The target is a DUF4160 domain-containing protein from Bacteria, and the sequence may be one domain of it.

Target sequence: MPTILRIGRYQFKFFSNERGEPPHIHVKAGDQEAKFWLSPPGVASNYGFKSHELKEIRQIIQAYQADFLEAWDEYFG
Starting binder, a nanobody: DVQLQASGGGSVQAGGSLRLSCVASQNLDDGWVPGWYRQVPGSQRERVALIFKDKTSYAGSVEGRFTISRDNAKNSIYLQMNNLKPEDSAVYYCRAASRRPYWGQGTQVTVSS

Modelled complex:
Amino acid sequence: MPTILRIGRYQFKFFSNERGEPPHIHVKAGDQEAKFWLSPPGVASNYGFKSHELKEIRQIIQAYQADFLEAWDEYFG
Amino acid sequence: DVQLQASGGGSVQAGGSLRLSCVASQNLDDGWVPGWYRQVPGSQRERVALIFKDKTSYAGSVEGRFTISRDNAKNSIYLQMNNLKPEDSAVYYCRAASRRPYWGQGTQVTVSS
């Protein structure tokens, strides 16, 4: 799956949309992984990220929400 | 509202360098995610670089040649562009976002072969 954004250790990626879920994005860093809803931004699941890292990821998603939503629509719309 | 003033564009031969500057009307603390975009007529606007706290991100086409930086004391964001290529020719826009995005006016960069 292509990386939509890479910043620091965080890699933002889309995976398959098998369930027709609302817009979301996966974030990976080493062995850590989380799923965030895009509208509104919020943690859906978290494996290994600490609280301050989740806050940073949410801030990035909020600042670039429109870009991520446009990319979502392009891949799954 | 935040006002952004971009400058530093111009004409340069391939292999040359330019430094873009963007001054914000207020402090852009660590909660903001400033960045640079560029657009060639007839194409979509492309994200070039962004900075969040100590983290940076670059488009693959500019990685290793461009460097984004910030000086919070001057409310400024910079884009150092080295080893410029004709395909880097575009209008460059600074952007700063936290809850919503704010855009500066464009500055033209023209790279001749």

Both the structures and the verdicts on binding here come from computation; nothing has been measured at the bench.

Round 1. With respect to the target, is the V33R/S57V variant of the binder predicted to bind more tightly than the starting design? Counting straight along the chain, the binder's Val33 sits in CDR1, where it packs against the target's Ala63 and Tyr64 and makes a backbone hydrogen bond to Tyr64. Ser57, in CDR2, uses its side chain to hydrogen-bond to the backbone of the target's Arg6 and rests on Ile7.

Result: No; predicted binding is far weaker, so the starting design remains the running best. The model finds no pose it trusts for either new residue. One likely factor is that valine cannot make serine's side-chain hydrogen bond, though the two changes cannot be separated.

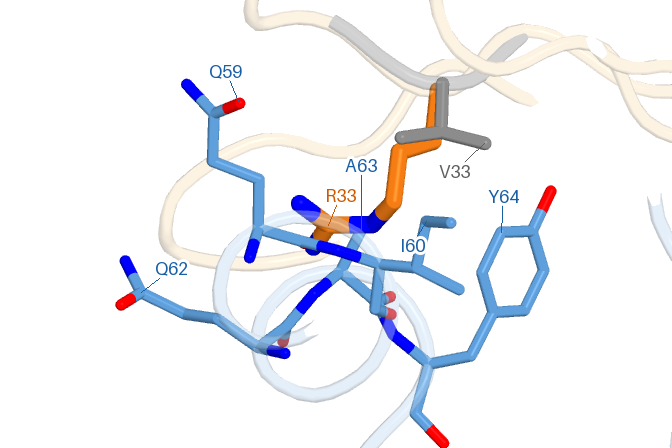
V33R laid onto the earlier design's pose, with the old side chain in gray, the new one in orange and target residues including Ala63 and Tyr64 in blue. Only one of the repeated predictions is pictured each time, with dashes for its possible hydrogen bonds; the description keeps to bonds found in a majority of the models.

Round 2. True or false: K53T/S57Y would boost the binder's predicted affinity for the target. Both residues are in CDR2. Lys53 packs on the target's Glu56 and forms a salt bridge with it, while Ser57 holds the backbone of Arg6 and touches Ile7.

Result: False; predicted affinity goes down, and by a lot. The running best is unchanged, and again no reliable placement emerges. Threonine carries no charge, so it cannot replace lysine's salt bridge with Glu56, which may be part of the loss.

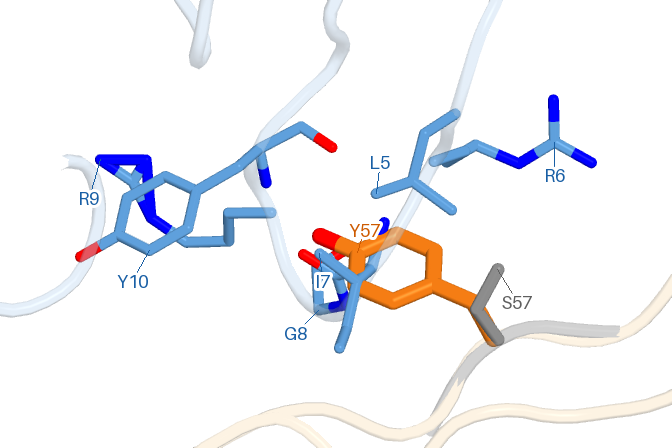
S57Y laid onto the earlier design's pose, near the target's Arg6 and Ile7.

Round 3. Does F52E bring about stronger predicted binding than that of the running best? Phe52, in CDR2, packs against the target's Glu56, Gln59 and Ile60, all on a helix.

Result: No, predicted binding weakens greatly, and Phe52 stays. This is a single change, so the drop belongs to it alone. The new side chain has no dependable pose. Glutamate swaps a greasy ring for a negative charge close to the target's own negative Glu56, a probable source of repulsion.

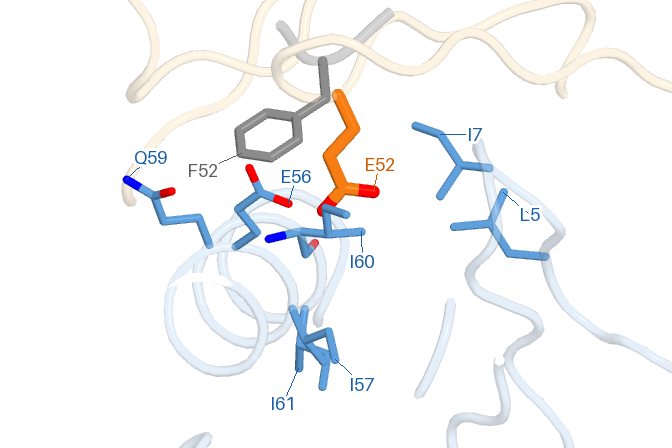
F52E laid onto the earlier design's pose, near the target's Glu56, Gln59 and Ile60.

Round 4. Does K55E raise, lower or preserve predicted binding to the target? Lys55, another CDR2 residue, packs on the target's Ile7, Gly8 and Tyr10 and forms a salt bridge with Glu56.

Result: Lowers it, plainly, and Lys55 is kept. Glu55 still packs on Ile7 and Gly8 but loses Tyr10 and the salt bridge. Elsewhere, the binder's Tyr37 now packs on Asp67, while Val33 drops its backbone hydrogen bond to Tyr64. The likely reason is charge: glutamate and Glu56 are both negative.

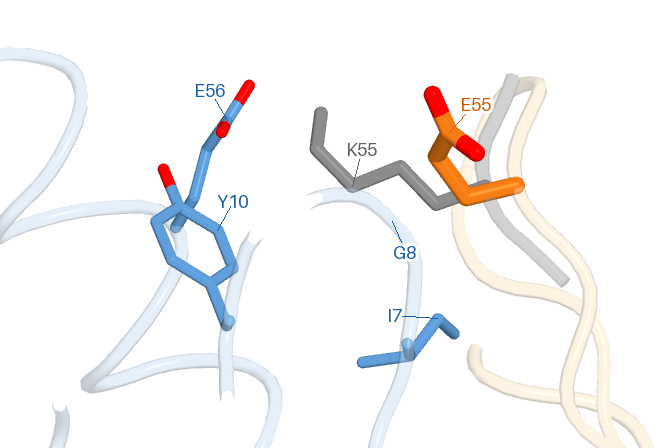
K55E beside the target's Ile7, Gly8, Tyr10 and Glu56.

Round 5. Is the G31M/F52E variant predicted to bind the target more tightly than the running best? Gly31, in CDR1, only grazes the target's Gln59. Phe52 has the same contacts with Glu56, Gln59 and Ile60 as before.

Result: No; predicted binding is far weaker, and neither change is kept. The model cannot settle on a pose for either residue. F52E alone already gave a large loss, so its misplaced negative charge probably matters here too; what G31M adds is unknown.

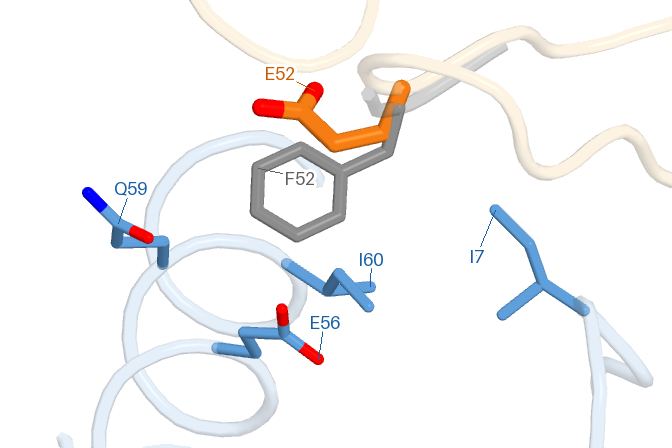
F52E laid onto the earlier design's pose, near the target's Glu56, Gln59 and Ile60.

Round 6. True or false: F52M/S57T would boost predicted affinity for the target. Phe52 covers Glu56, Gln59 and Ile60 on the target's helix, and Ser57 hydrogen-bonds to the backbone of Arg6 and packs on Ile7.

Result: False; predicted affinity falls sharply, and the running best stands. No trustworthy pose is available for either replacement. Both swaps are chemically mild, since methionine is still greasy and threonine still has a hydroxyl. Methionine does lack an aromatic ring, which may count, but the pair hides which change does the harm.

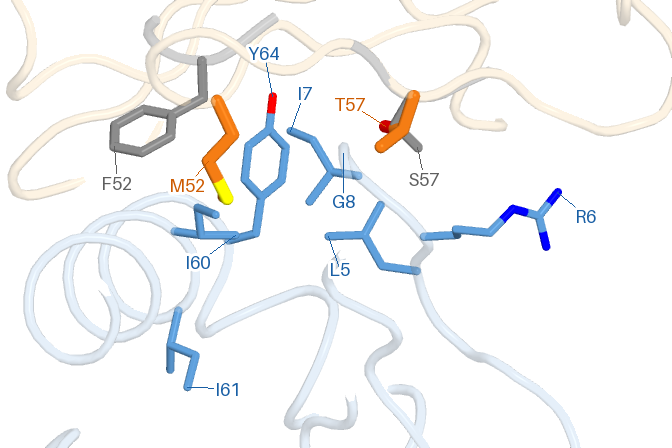
F52M and S57T laid onto the earlier design's pose, near target residues including Arg6, Ile7 and Ile60.

Round 7. Does S98P bring about stronger predicted binding than that of the running best? Ser98, in CDR3, makes only light contact with the target's Gln62 and Ala63.

Result: No; predicted binding is about the same, and serine stays. Pro98 brushes the same two residues just as lightly. With so little contact at stake, there was probably little to gain or lose.

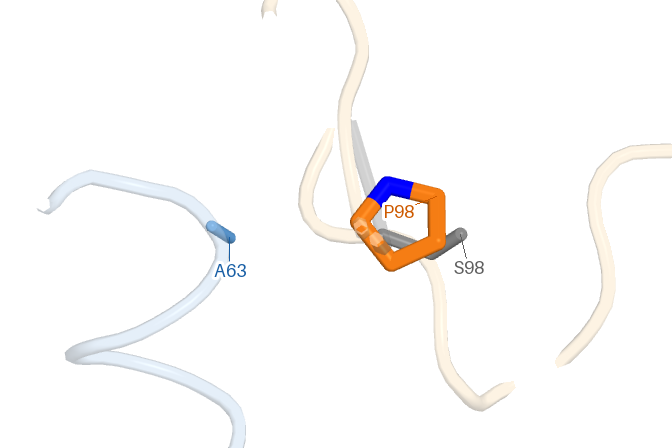
S98P beside the target's Ala63.

Round 8. Does G35Y raise, lower or preserve predicted binding? Gly35, in CDR1, has a slight contact with the target's Tyr64.

Result: Lowers it, by a large margin, and the glycine is kept. Tyrosine gets no confident placement. Glycine has no side chain beyond a hydrogen, so a bulky ring may simply not fit here.

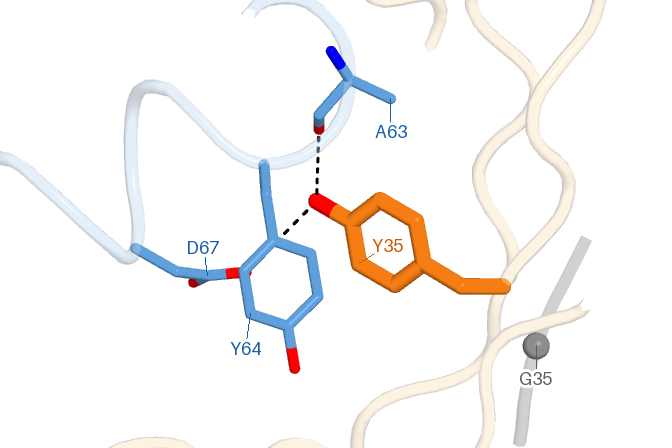
G35Y near the target's Ala63, Tyr64 and Asp67.

Round 9. Is the R95H/S98N variant predicted to bind more tightly than the running best? Arg95, in CDR3, hydrogen-bonds through its side chain to the backbone of the target's Ala63 and packs on Tyr64. Ser98 touches Gln62 and Ala63 only lightly.

Result: No; predicted binding is far weaker, and both original residues remain. His95 still packs on Tyr64 but loses the hydrogen bond, while Asn98 gains a backbone-to-backbone hydrogen bond with Ala63. These contacts do not explain so large a drop.

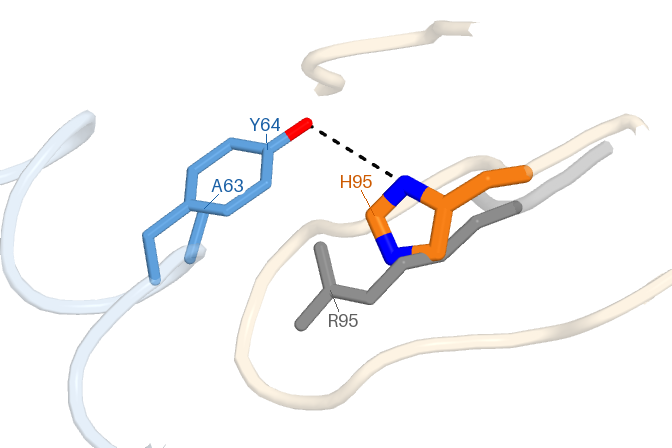
R95H beside the target's Ala63 and Tyr64.

Round 10. True or false: S98K would boost predicted affinity for the target. The starting point is again Ser98, with its faint contact to Gln62 and Ala63.

Result: True, predicted affinity goes up, and S98K is carried forward into a new running best. Lys98 forms a backbone-to-backbone hydrogen bond with Ala63. Nearby, Arg95 gains a salt bridge with the target's Asp67 as Arg47 gives one up, Tyr37 trades its hydrogen bond to Asp67 for one to Tyr64, and Val33 loses its backbone bond. The contacts don't single out a cause: Asn98 made the same backbone bond in a losing pair.

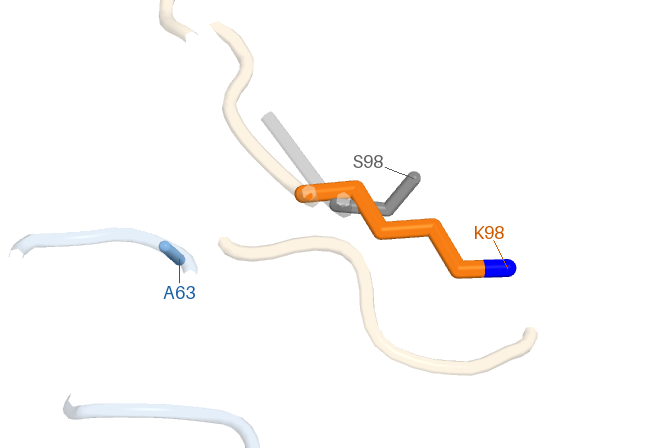
S98K beside the target's Ala63.

Round 11. Does K98F bring about stronger predicted binding than that of the running best? Lys98 now holds that backbone hydrogen bond with the target's Ala63.

Result: No, predicted binding weakens, and the lysine stays. Phe98 only skims Gln59, Gln62 and Ala63. The binder's Leu50 gains packing on Ile7, but Thr56 loses a backbone-to-backbone hydrogen bond with Gly8. A greasy ring is probably a poor match for the two polar glutamines.

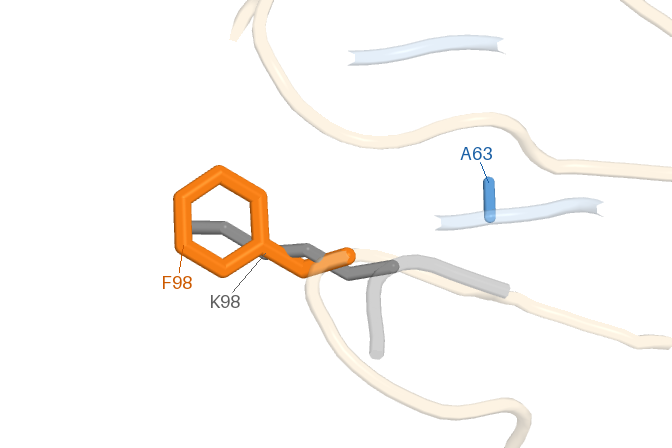
K98F beside the target's Ala63.

Round 12. Does F52G/T56R raise, lower or preserve predicted binding? Phe52 packs on Glu56, Gln59 and Ile60, and its CDR2 neighbor Thr56 shares a backbone-to-backbone hydrogen bond with the target's Gly8.

Result: Lowers it, heavily, and neither change is adopted. Both new residues lack a credible pose. Glycine has no side chain with which to cover the helix, a likely contributor, although T56R may also do damage.

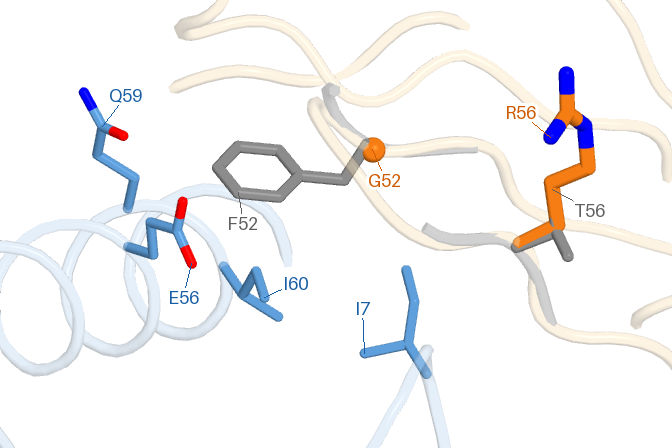
F52G and T56R laid onto the earlier design's pose, near the target's Ile7, Glu56, Gln59 and Ile60.

Round 13. Is the G31D/V33F variant predicted to bind more tightly than the running best? Gly31 grazes the target's Gln59, and Val33 packs on Ala63 and Tyr64.

Result: No; predicted binding is weaker, and the running best holds. Asp31 still only grazes Gln59. Phe33 reaches further, adding Gln59 and Ile60 to its contacts, but Phe52 loses its packing on those same two residues. The larger ring may be competing with Phe52 for space rather than adding to it.

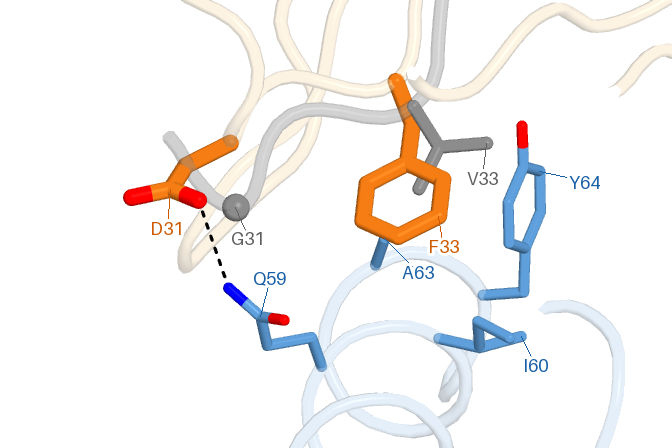
V33F and G31D near the target's Gln59, Ile60, Ala63 and Tyr64.

Round 14. True or false: L50M/R95D would boost predicted affinity for the target. Leu50, in CDR2, packs on the target's Tyr64. Arg95 now packs on Tyr64, hydrogen-bonds to it and forms a salt bridge with Asp67.

Result: False; predicted affinity drops a long way, and both changes are left behind. Met50 packs on Leu5, Ile7 and Tyr64, yet Asp95 keeps no lasting contact. Binder residues Arg45 and Arg47 pick up salt bridges with Asp67 without rescuing the design. Repulsion between Asp95 and the target's Asp67 is a plausible cause.

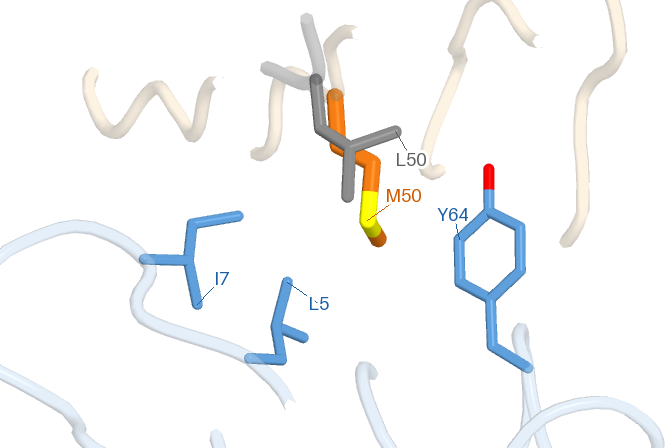
L50M beside the target's Leu5, Ile7 and Tyr64.

Round 15. Does K53N/R95W bring about stronger predicted binding than that of the running best? Lys53 pairs with the target's Glu56, and Arg95 with Asp67 and Tyr64.

Result: No, predicted binding weakens severely, and the running best is unchanged. Neither new side chain can be placed with confidence. Asparagine is uncharged and cannot restore the salt bridge with Glu56, which may explain part of the loss.

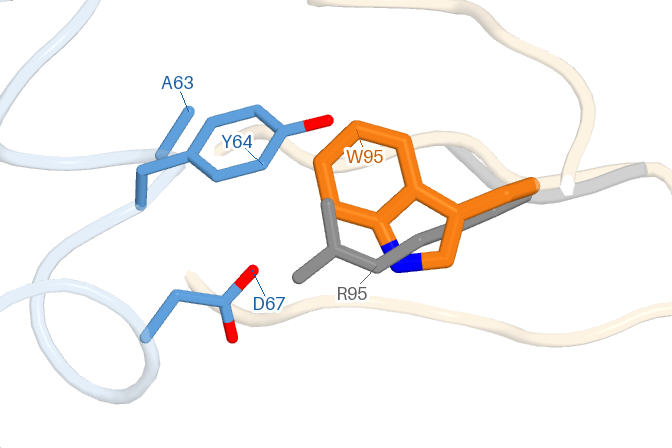
R95W laid onto the earlier design's pose, near the target's Ala63, Tyr64 and Asp67.

Round 16. Does R95I/R99Q raise, lower or preserve predicted binding? Arg95 has its packing, hydrogen bond and salt bridge, while Arg99, also in CDR3, barely meets the target's Gln62.

Result: Raises it, and both changes join the running best. Ile95 keeps only the packing on Tyr64, and Gln99 makes a backbone hydrogen bond to Gln62. Val33 regains its backbone bond to Tyr64, and Tyr37 hydrogen-bonds to Asp67 again. Why this outweighs the lost salt bridge isn't clear from the contacts, nor is each change's share.

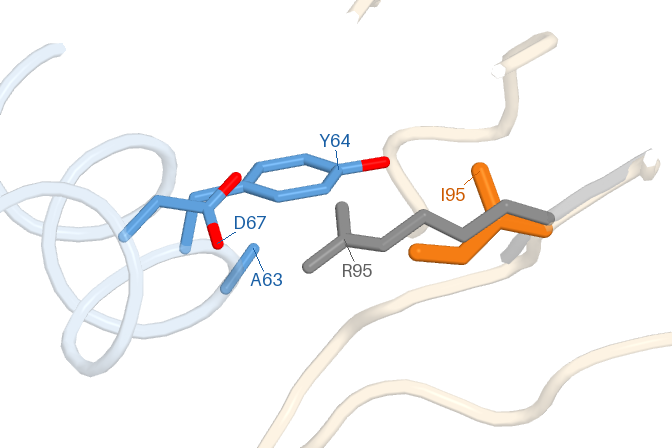
R95I near the target's Ala63, Tyr64 and Asp67.

Round 17. Is the F52L/Y58R variant predicted to bind more tightly than the running best? Phe52 still covers Glu56, Gln59 and Ile60, and Tyr58, in CDR2, lightly touches the target's Arg6.

Result: No; predicted binding is far weaker, and neither change is retained. The model offers no firm pose for them. Arg58 would put a positive charge near the target's positive Arg6, a possible problem, but F52L may be equally to blame.

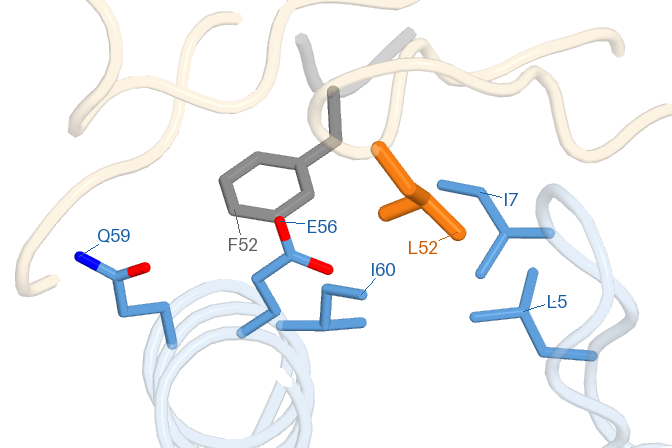
F52L laid onto the earlier design's pose, near the target's Glu56, Gln59 and Ile60.

Round 18. True or false: V33L/I95R would boost predicted affinity for the target. Val33 packs on Ala63 and Tyr64 and has its backbone bond to Tyr64; Ile95 packs on Tyr64. The second change puts back the original arginine.

Result: True, predicted affinity goes up, and both changes are carried forward. Leu33 keeps the packing but not the backbone bond. Arg95 forms a salt bridge with Asp67, Arg47 hydrogen-bonds to Tyr64, and Gln99 now packs on Gln62. The opposite charges of Arg95 and Asp67 probably help, though V33L could share the credit.

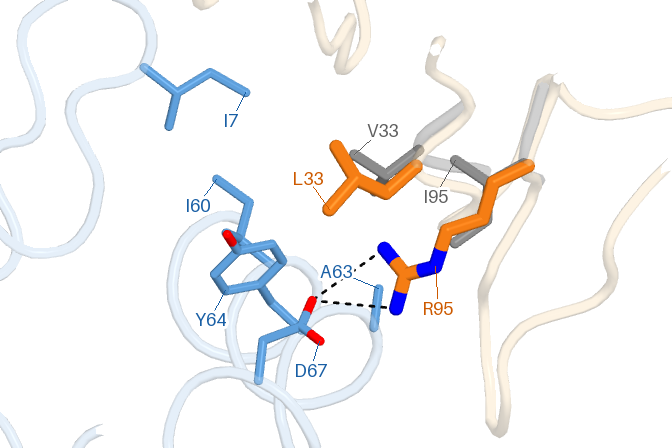
V33L and I95R near target residues including Ala63, Tyr64 and Asp67.

Round 19. Does F52L/Q99H bring about stronger predicted binding than that of the running best? Phe52 has its usual three helix partners, and Gln99 packs on Gln62.

Result: No, predicted binding weakens dramatically, and both changes are dropped. Leu52 keeps only Ile60, and His99 has no stable contact. Salt bridges from Lys53 to Glu56 and from Glu63 to the target's Arg6 also vanish. Leucine's smaller, non-aromatic side chain probably covers the helix less well.

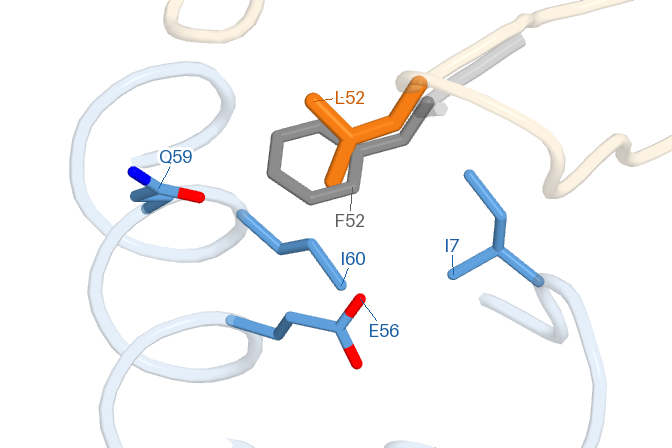
F52L near the target's Ile7, Glu56, Gln59 and Ile60.

The overall best is therefore the round 18 design, which differs from the start by V33L, S98K and R99Q and is predicted to bind far better.

Final binder: DVQLQASGGGSVQAGGSLRLSCVASQNLDDGWLPGWYRQVPGSQRERVALIFKDKTSYAGSVEGRFTISRDNAKNSIYLQMNNLKPEDSAVYYCRAAKQRPYWGQGTQVTVSS

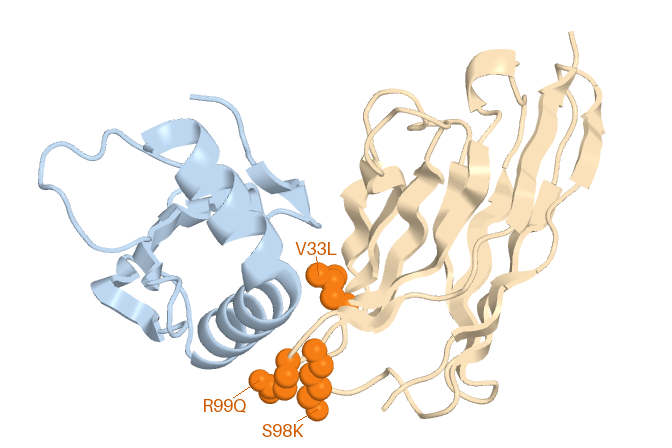
The whole final complex, with the target in pale blue, the binder in pale orange and the side chains that differ from the start as orange spheres.

What does this target want from a binder? The predictions favor a large aromatic side chain at position 52, lying over Glu56, Gln59 and Ile60. Glutamate fails there on its own, and methionine, glycine and leucine all fail in pairs, so greasiness alone does not seem to be enough.

Around it, the predictions favor positive charge facing the target's Glu56. Lys55 has the clearest support, since reversing its charge alone costs binding. Lys53 looks similar, but it was only replaced alongside other residues. Ser57, small and able to hydrogen-bond to the backbone of Arg6, also looks worth keeping, with the same caveat.

Position 33 suits a mid-sized greasy residue against Ala63 and Tyr64: leucine appears in a winning pair, phenylalanine and arginine in losing ones. Position 35 is best left as glycine.

In CDR3, lysine is the best residue tried at 98, ahead of serine, proline and phenylalanine. Position 95 is subtler. Arginine can pair with Asp67, yet isoleucine also featured in a winning pair, so the charge is useful rather than essential; aspartate, histidine and tryptophan all came in losing pairs. Glutamine at 99 arrived with a gain, but its own share is unproven.

Above all, avoid negative charge facing Glu56 or Asp67, and avoid trimming Phe52.